A phenylalanine on a helix near the end of the chain is the landmark of this site on a thioredoxin domain protein from Clostridia. Other aromatic side chains lie beside it, with lysines and aspartates nearby.

The target's sequence is: MVKIIDIENIEQIIKENDIVLLYFSTQDCGICTSLLPKLEEMLANYPKIKSFHIPIDEIPLASGKFSVFTVPTVIVYVDGKEAIREARFISMDTLEEKISKYYSFFFGETA

The starting design, a helical minibinder of 63 residues, is: SAVLRTLRNTREVAKGSRTLRRIARDLMRMYRRAMRRGDEEGMRRVEELLKKLIDAVIKYLAQ

Folding the sequences together gives this model.
């Protein structure tokens, strides 16, 4: 997962890729710290997903740009459009169930 | 071809939608026929219809 310091390119990346996952966090979020390794473990099974870590305490403009007002938040864009938005109490099983269907559609693979 | 692969994947992920599976099958037939005949315009027409099908599949999967 790529930690970003500049969100200007993110909208282009979302438009240019079939599936993009954004993970929003802050430094002071204990739940965010425990969720990140679980999210990276899941994403290892979906190598064609472009994934980005957005620390909104370091990039405050990201909160308004993506309408993220709580952390942790995961947004998944599919074909340039928001398809999944999960916040606060994120179920990894539910998230992966949703992602796997889109992944199979674009890449013909199951994780 | 990426077009035929996407259409085939539609049939796999949209098993609960007879309409989406039929559209994908019809577009596959149209694209294969256009390929055989060298009909570039026919191939482009299917590619444009595929963009609309992708939107419909994404909505189906969101349910």
């Amino acid at each position: 997962m790529v930690k970003i310091i500049d969100i200007e390119n993110i909208e282009q990346i979302i438009k240019e890729n079939d599936i993009v996952l954004l993970y929003f966090s802050t430094q002071d979020c204990g739940i965010c710290t425990s969720l990140l390794p679980k999210l990276e473990e899941m994403l290892a099974n979906y190598p064609k997903i472009k994934s980005f870590h957005i620390p909104i305490d370091e990039i405050p403009l990201a909160s308004g740009k993506f309408s993220v007002f709580t952390v942790p938040t995961v947004i998944v864009y599919v074909d340039g459009k928001e398809a999944i938005r999960e916040a606060r109490f994120i179920s990894m099983d539910t998230l992966e169930e949703k992602i796997s269907k889109y992944y199979s559609f674009f890449f013909g693979e199951t994780a | 071809s990426a077009v035929l692969r996407t259409l085939r994947n539609t049939r796999e992920v949209a098993k609960g939608s007879r309409t989406l599976r039929r559209i994908a099958r019809d577009l596959m037939r149209m694209y294969r026929r256009a390929m055989r005949r060298g009909d570039e315009e026919g191939m482009r027409r299917v590619e444009e219809l595929l963009k609309k099908l992708i939107d419909a599949v994404i909505k189906y999967l969101a349910q």

Every structure and outcome here is a computed prediction, with no binding measurement behind it.

That phenylalanine is the target's Phe105, and the binder meets it with its first and third helices. Each variant below makes two edits to the current lead, the best binder design so far.

What happens when the starting design takes Ala2Arg and Ile54Thr? Ala2, on the first helix, has no lasting contact with the target, while Ile54, on the third, rests against the target's Asp79, Phe105 and Phe106.

The variant is strongly favored by the calculation and becomes the current lead, carrying both edits forward. Arg2 forms a salt bridge with the target's Asp18, and Thr54 keeps both phenylalanines while leaving Asp79. The gain may come from the new charge pair, from taking a hydrocarbon side chain away from a carboxylate that prefers water, or from both.

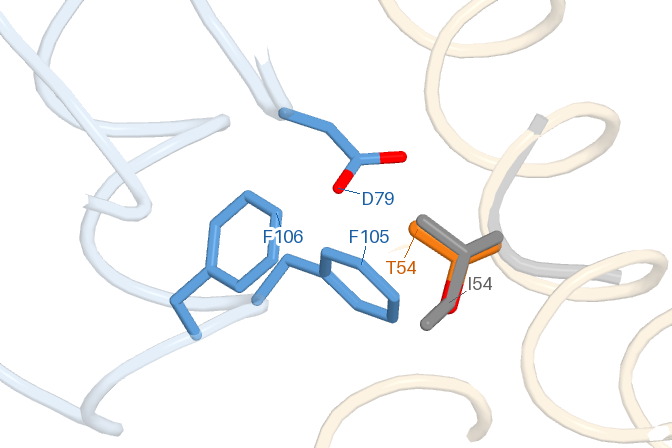
Ile54Thr beside the target's Asp79, Phe105 and Phe106, with the old side chain in gray, the new one in orange and target residues in blue. The close-ups each come from a single predicted structure, whose polar contacts are dashed; the text follows the consensus of the predictions, so the two can differ.

How do Asp55Glu and Leu61Ile fare? On the third helix, Asp55 pairs with the target's Lys81 but lies near the like charge of its Asp79, and Leu61 leans on the target's Lys101 and Tyr102.

This pair is disfavored, and the lead stands. Glu55 keeps the salt bridge without the close approach to Asp79, and Ile61 touches the same residues as leucine, so the contacts do not explain the loss. Isoleucine branches nearer the backbone and may fit less comfortably.

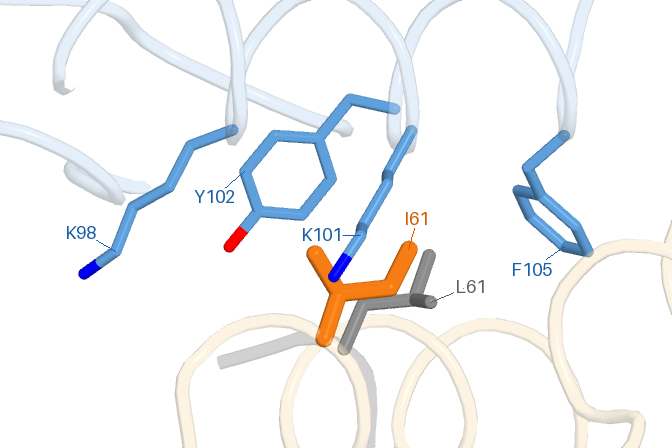
Leu61Ile with the target's Lys98, Lys101, Tyr102 and Phe105.

What about Ile58Arg with Ala62Gln? Ile58 sits against the target's Val78, Asp79 and Tyr102, and Ala62, a helical turn later, only grazes that tyrosine.

The calculation strongly disfavors them and finds no reliable placement for the binder. Although arginine could in principle pair with Asp79, its charge probably suits the valine and aromatic ring poorly. The larger residue at 62 may also contribute.

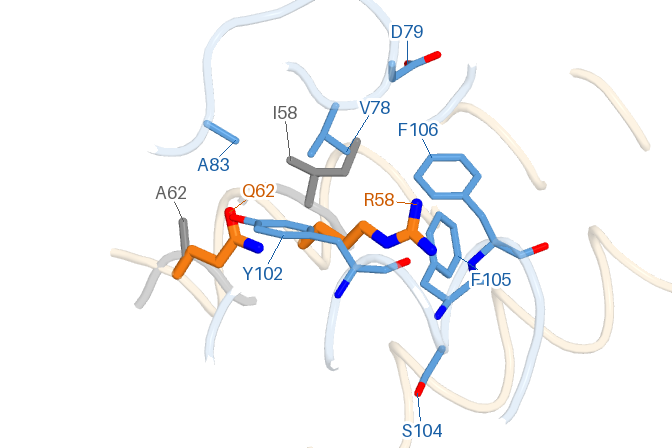
Ile58Arg and Ala62Gln laid onto the earlier design's pose, near the target's Val78, Asp79 and Tyr102.

How does the lead respond to Thr6Val and Ala62Leu? Thr6, on the first helix, touches the target's Phe105, while Ala62 lies at the fringe of the target's Tyr102.

The result is heavily disfavored, and the binding geometry is uncertain. Valine is close to threonine in shape and adds no reach, whereas leucine adds considerable bulk at 62. Crowding there is one possibility, but the two effects cannot be separated.

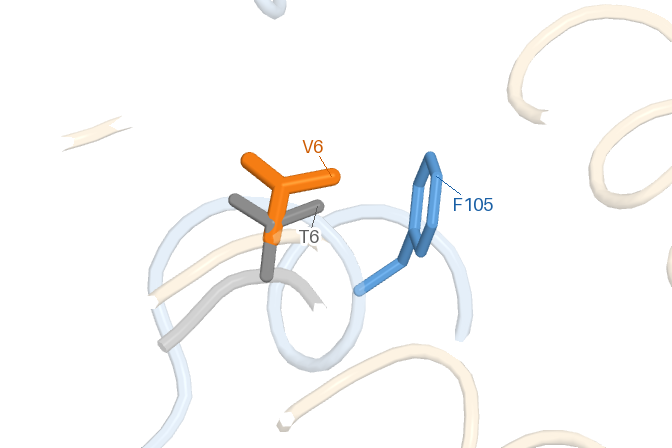
Thr6Val next to the target's Phe105.

What if Thr6Ile is combined with Ile58Lys? These replace the threonine beside the target's Phe105 and the isoleucine against its Val78, Asp79 and Tyr102.

By a wide margin, the variant is disfavored, and no dependable complex emerges. Like arginine, lysine puts a charge where a hydrophobic side chain was packed. That is a plausible cause, though Ile6 could share the blame.

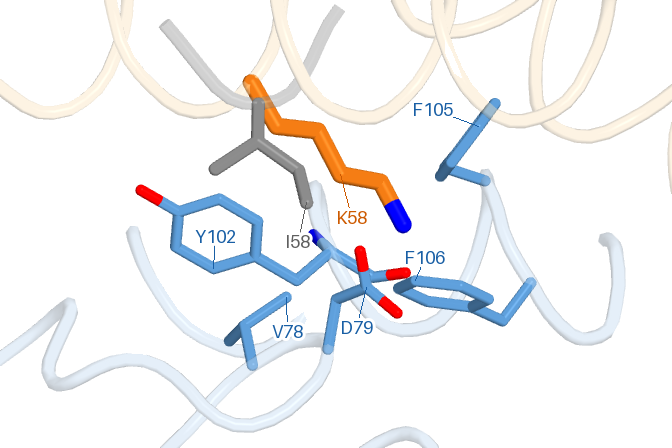
Ile58Lys overlaid on the earlier design's pose, with the target's Val78, Asp79 and Tyr102.

Where do Arg2Lys and Leu61Pro take the design? Arg2 holds the salt bridge to the target's Asp18, and Leu61 covers the target's Lys101 and Tyr102.

Together they are sharply disfavored, leaving the binder's position unresolved. Lysine preserves the positive charge, so suspicion falls mainly on proline. It lacks the backbone NH that a helix uses for hydrogen bonding, and it cannot reach as far as leucine.

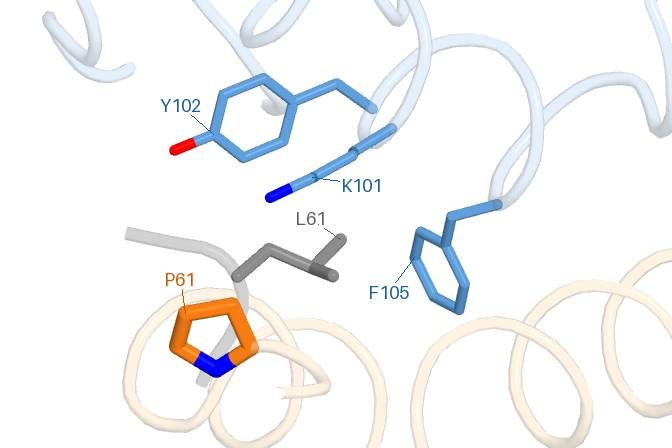
Leu61Pro placed on the earlier design's pose, by the target's Lys101, Tyr102 and Phe105.

What comes of Asp55Pro and Val57Ala? Asp55 is the partner of the target's Lys81, and Val57 presses on the target's Phe105 from the third helix.

The calculation disfavors this variant greatly and gives no trustworthy arrangement of the two proteins. Proline removes the charge and may kink the helix, while alanine offers the phenyl ring less surface. Either could account for the result.

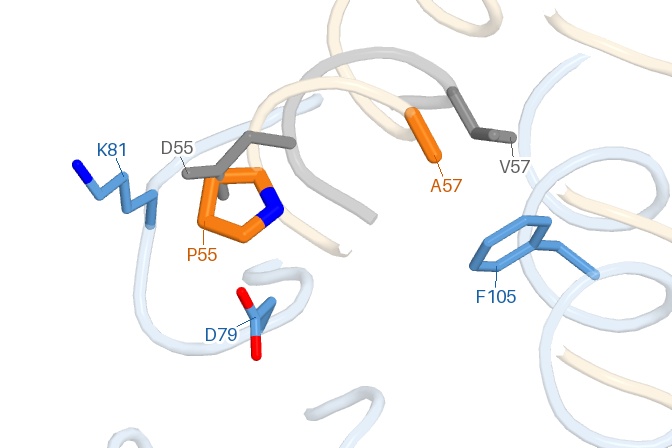
Asp55Pro and Val57Ala with the target's Asp79, Lys81 and Phe105.

What is the effect of adding a carbon to each of two side chains, through Asn9Gln and Val57Ile? Both original residues touch the target's Phe105, and in the current lead Asn9 also hydrogen-bonds to the target's backbone at Ser104 and Phe105.

The edits are strongly disfavored, with no clear pose to inspect. A hydrogen bond to backbone demands a particular distance and angle, which glutamine may overshoot. Isoleucine may also crowd the ring.

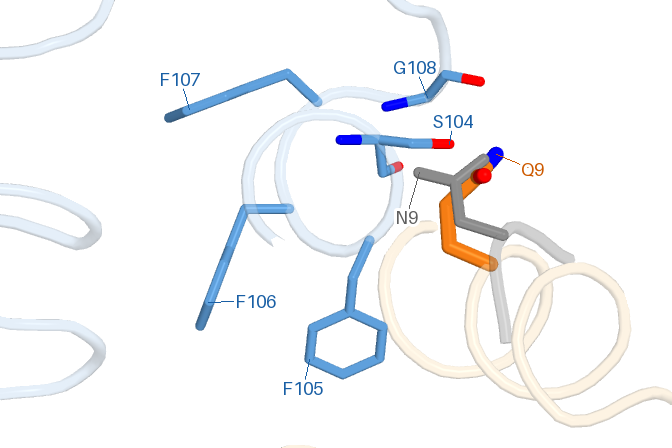
Asn9Gln alongside the target's stretch from Ser104 to Gly108.

How about Thr6Leu with Glu41Ala? Thr6 contacts the target's Phe105, while Glu41, early in the third helix, makes no consistent contact with the target.

The calculation favors this variant by a large margin, and both edits pass into the new current lead. Leu6 lies against the target's Phe106 as well as Phe105, and Ala41 stays out of the interface. Leucine's longer, helix-friendly side chain probably covers the aromatic pair better, although alanine could help indirectly by stabilizing its own helix. Valine and isoleucine at 6 came with different partner edits, so they offer no clean comparison.

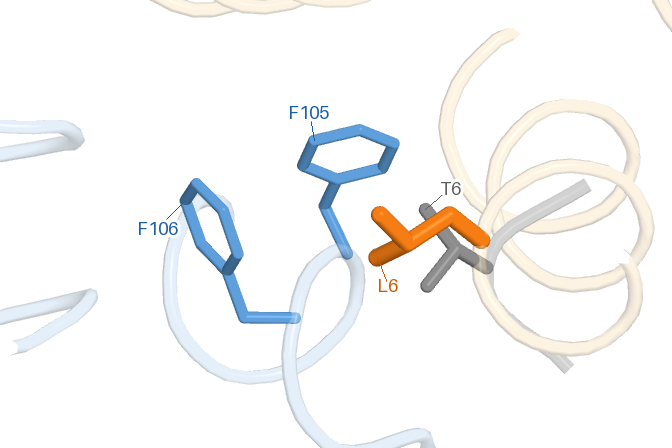
Thr6Leu with the target's Phe105 and Phe106.

What follows from Val13Asp and Leu61Asp? Val13, on the first helix, meets the target's Ser104 and Phe105, and Leu61 meets its Lys101 and Tyr102.

The two aspartates are heavily disfavored. The binder is modelled in a different pose, where Asp13 has no stable partner and Asp61 makes a hydrogen bond to the target's Thr70 and a salt bridge to its Arg88. Carboxylates are costly to bury, and the new polar contacts apparently do not repay the lost hydrophobic packing.

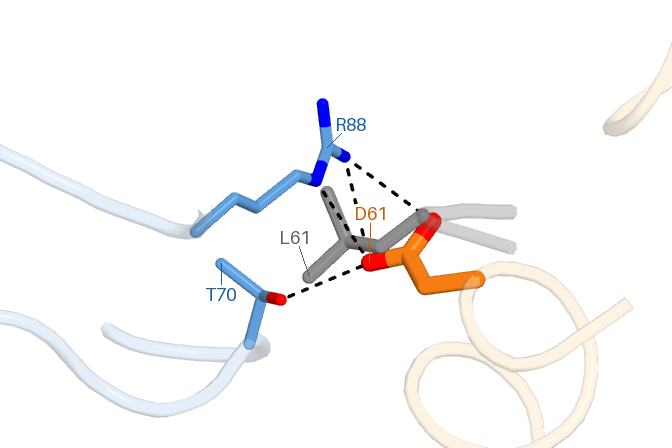
Leu61Asp near the target's Thr70 and Arg88, with the old binder laid onto the new pose.

How are Arg2Gln and Ile58Glu received? Arg2 pairs with the target's Asp18, and Ile58 nestles against its Val78, Asp79 and Tyr102.

They are greatly disfavored by the calculation, which cannot place the binder with confidence. Glutamine has no charge for a salt bridge, and glutamate would bring a negative charge toward Asp79. Variants with either charge at 58 have now fared badly, suggesting that this position needs hydrophobic packing.

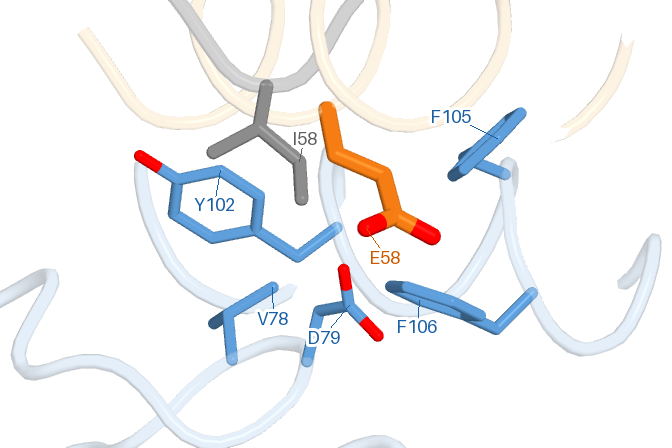
Ile58Glu superposed on the earlier design's pose, among the target's Val78, Asp79 and Tyr102.

What do Arg5Ile and Val57Phe do? Arg5, on the first helix, just brushes the target's Phe106, and Val57 rests on its Phe105.

This combination is strongly disfavored and yields no settled pose. Aromatic rings can stack well, but a phenylalanine may simply be too large for the space that valine fills. Losing Arg5 may matter too.

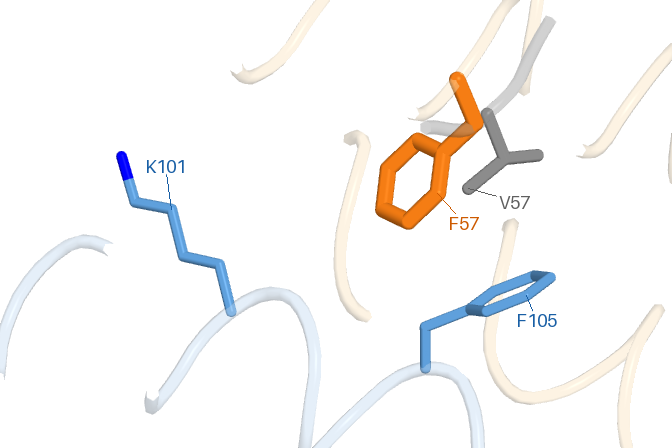
Val57Phe beside the target's Lys101 and Phe105.

And Val13Gln with Leu61Tyr? Val13 lies against the target's Ser104 and Phe105, and Leu61 against Lys101 and Tyr102 of the same target helix.

The calculation sharply disfavors the pair, and the docking is too uncertain to show new contacts. Both replacements are larger and more polar, so the likely lesson is that this surface prefers compact aliphatic partners at one or both positions.

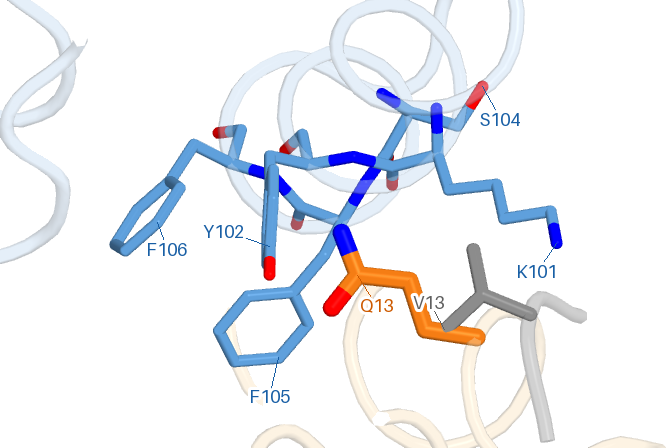
Val13Gln set onto the earlier design's pose, with the target's Lys101, Tyr102, Ser104 and Phe105.

What happens if Arg2Ala and Thr54Ile restore two starting residues, now that Leu6 and Ala41 are present? Arg2 bridges to the target's Asp18, and Thr54 touches its Phe105 and Phe106.

The reversal is strongly disfavored. Ala2 loses the salt bridge, and Ile54 lies against the target's Asp79 and Phe105 but no longer Phe106. Arg2 and Thr54 as a pair therefore matter in both backgrounds, probably for the same reasons of charge and solvation, though their separate shares remain unknown.

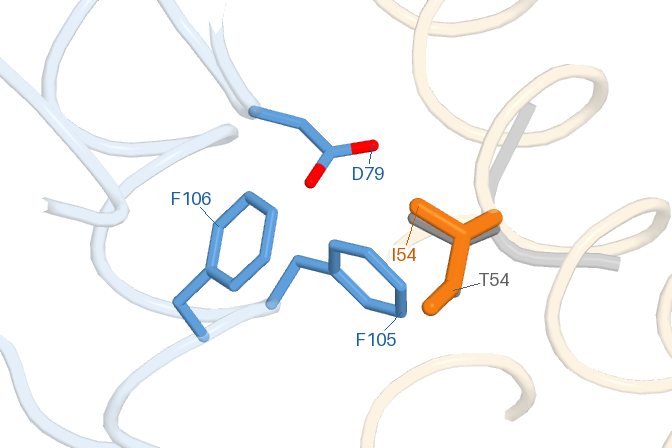
Thr54Ile with the target's Asp79, Phe105 and Phe106.

How does a variant with Asn9Val and Val57Phe compare? Both original residues flank the target's Phe105, and Asn9 hydrogen-bonds to its backbone.

It is disfavored by a wide margin, with no convincing binding mode. Valine's side chain cannot make the hydrogen bond, and phenylalanine again may be too bulky. Because each edit at 9 has come with one at 57, the importance of that bond remains an inference.

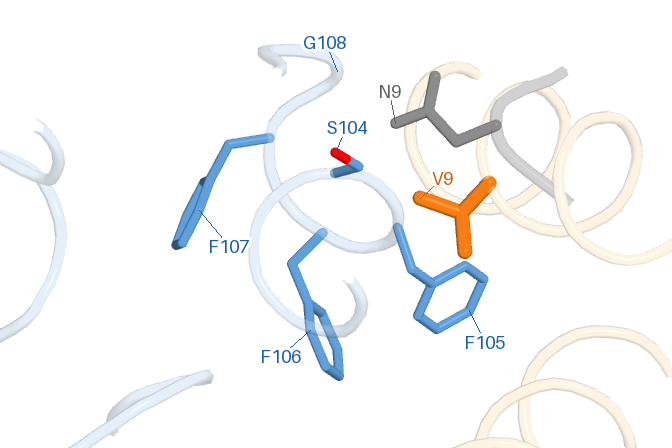
Asn9Val laid over the earlier design's pose, next to the target's Ser104, Phe105 and Phe106.

What results from Thr10Ser and Asp55Glu? Thr10, on the first helix, makes only glancing contact with the target's Phe105, and Asp55 pairs with the target's Lys81 close to its Asp79.

The variant is neither clearly favored nor disfavored by the calculation, so the lead is kept. Ser10 still skims the ring, and Glu55 retains the salt bridge while avoiding Asp79. Either acid seems acceptable at 55, which hints that Leu61Ile caused the earlier loss when paired with this edit, although the backgrounds differ.

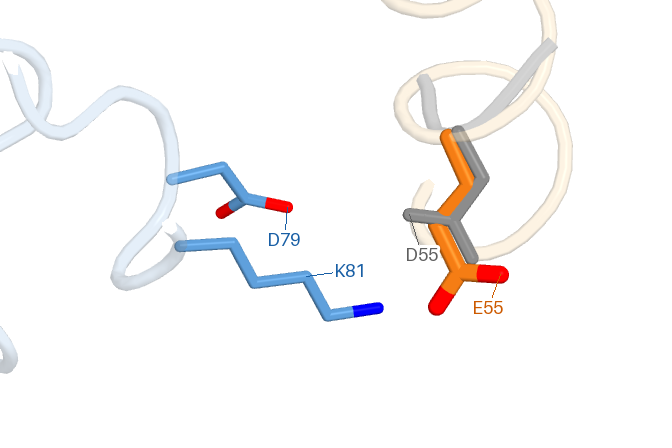
Asp55Glu with the target's Asp79 and Lys81.

The best design overall carries Ala2Arg, Thr6Leu, Glu41Ala and Ile54Thr. It is strongly favored over the start, and its interface is predicted with confidence.

Its sequence is: SRVLRLLRNTREVAKGSRTLRRIARDLMRMYRRAMRRGDEAGMRRVEELLKKLTDAVIKYLAQ

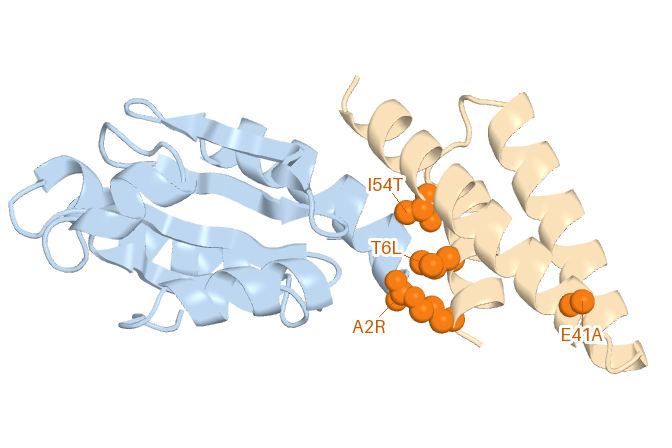
The whole final complex, with the target in pale blue, the binder in pale orange and side chains that differ from the start as orange spheres.

What, then, does this target want from a binder? The predictions favor a close-fitting collar around the target's Phe105, formed by the binder's Leu6, Asn9, Val13, Thr54 and Val57. Leucine at 6 and threonine at 54 also reach the target's Phe106, asparagine at 9 supplies a hydrogen bond to its backbone, and 13 and 57 suit small hydrophobic side chains. Next to these, the aliphatic Ile58 and Leu61 cover the area around the target's Tyr102. Charges are favored where they have partners, with arginine at 2 facing the target's Asp18 and an acid at 55 facing its Lys81.

The predictions disfavor variants with charge at binder position 58, charged or larger polar residues at 13 and 61, a change of size at 57, a replacement for Asn9, or proline in the contacting part of the third helix. Since the edits all come in pairs, these preferences are firmest where several variants agree.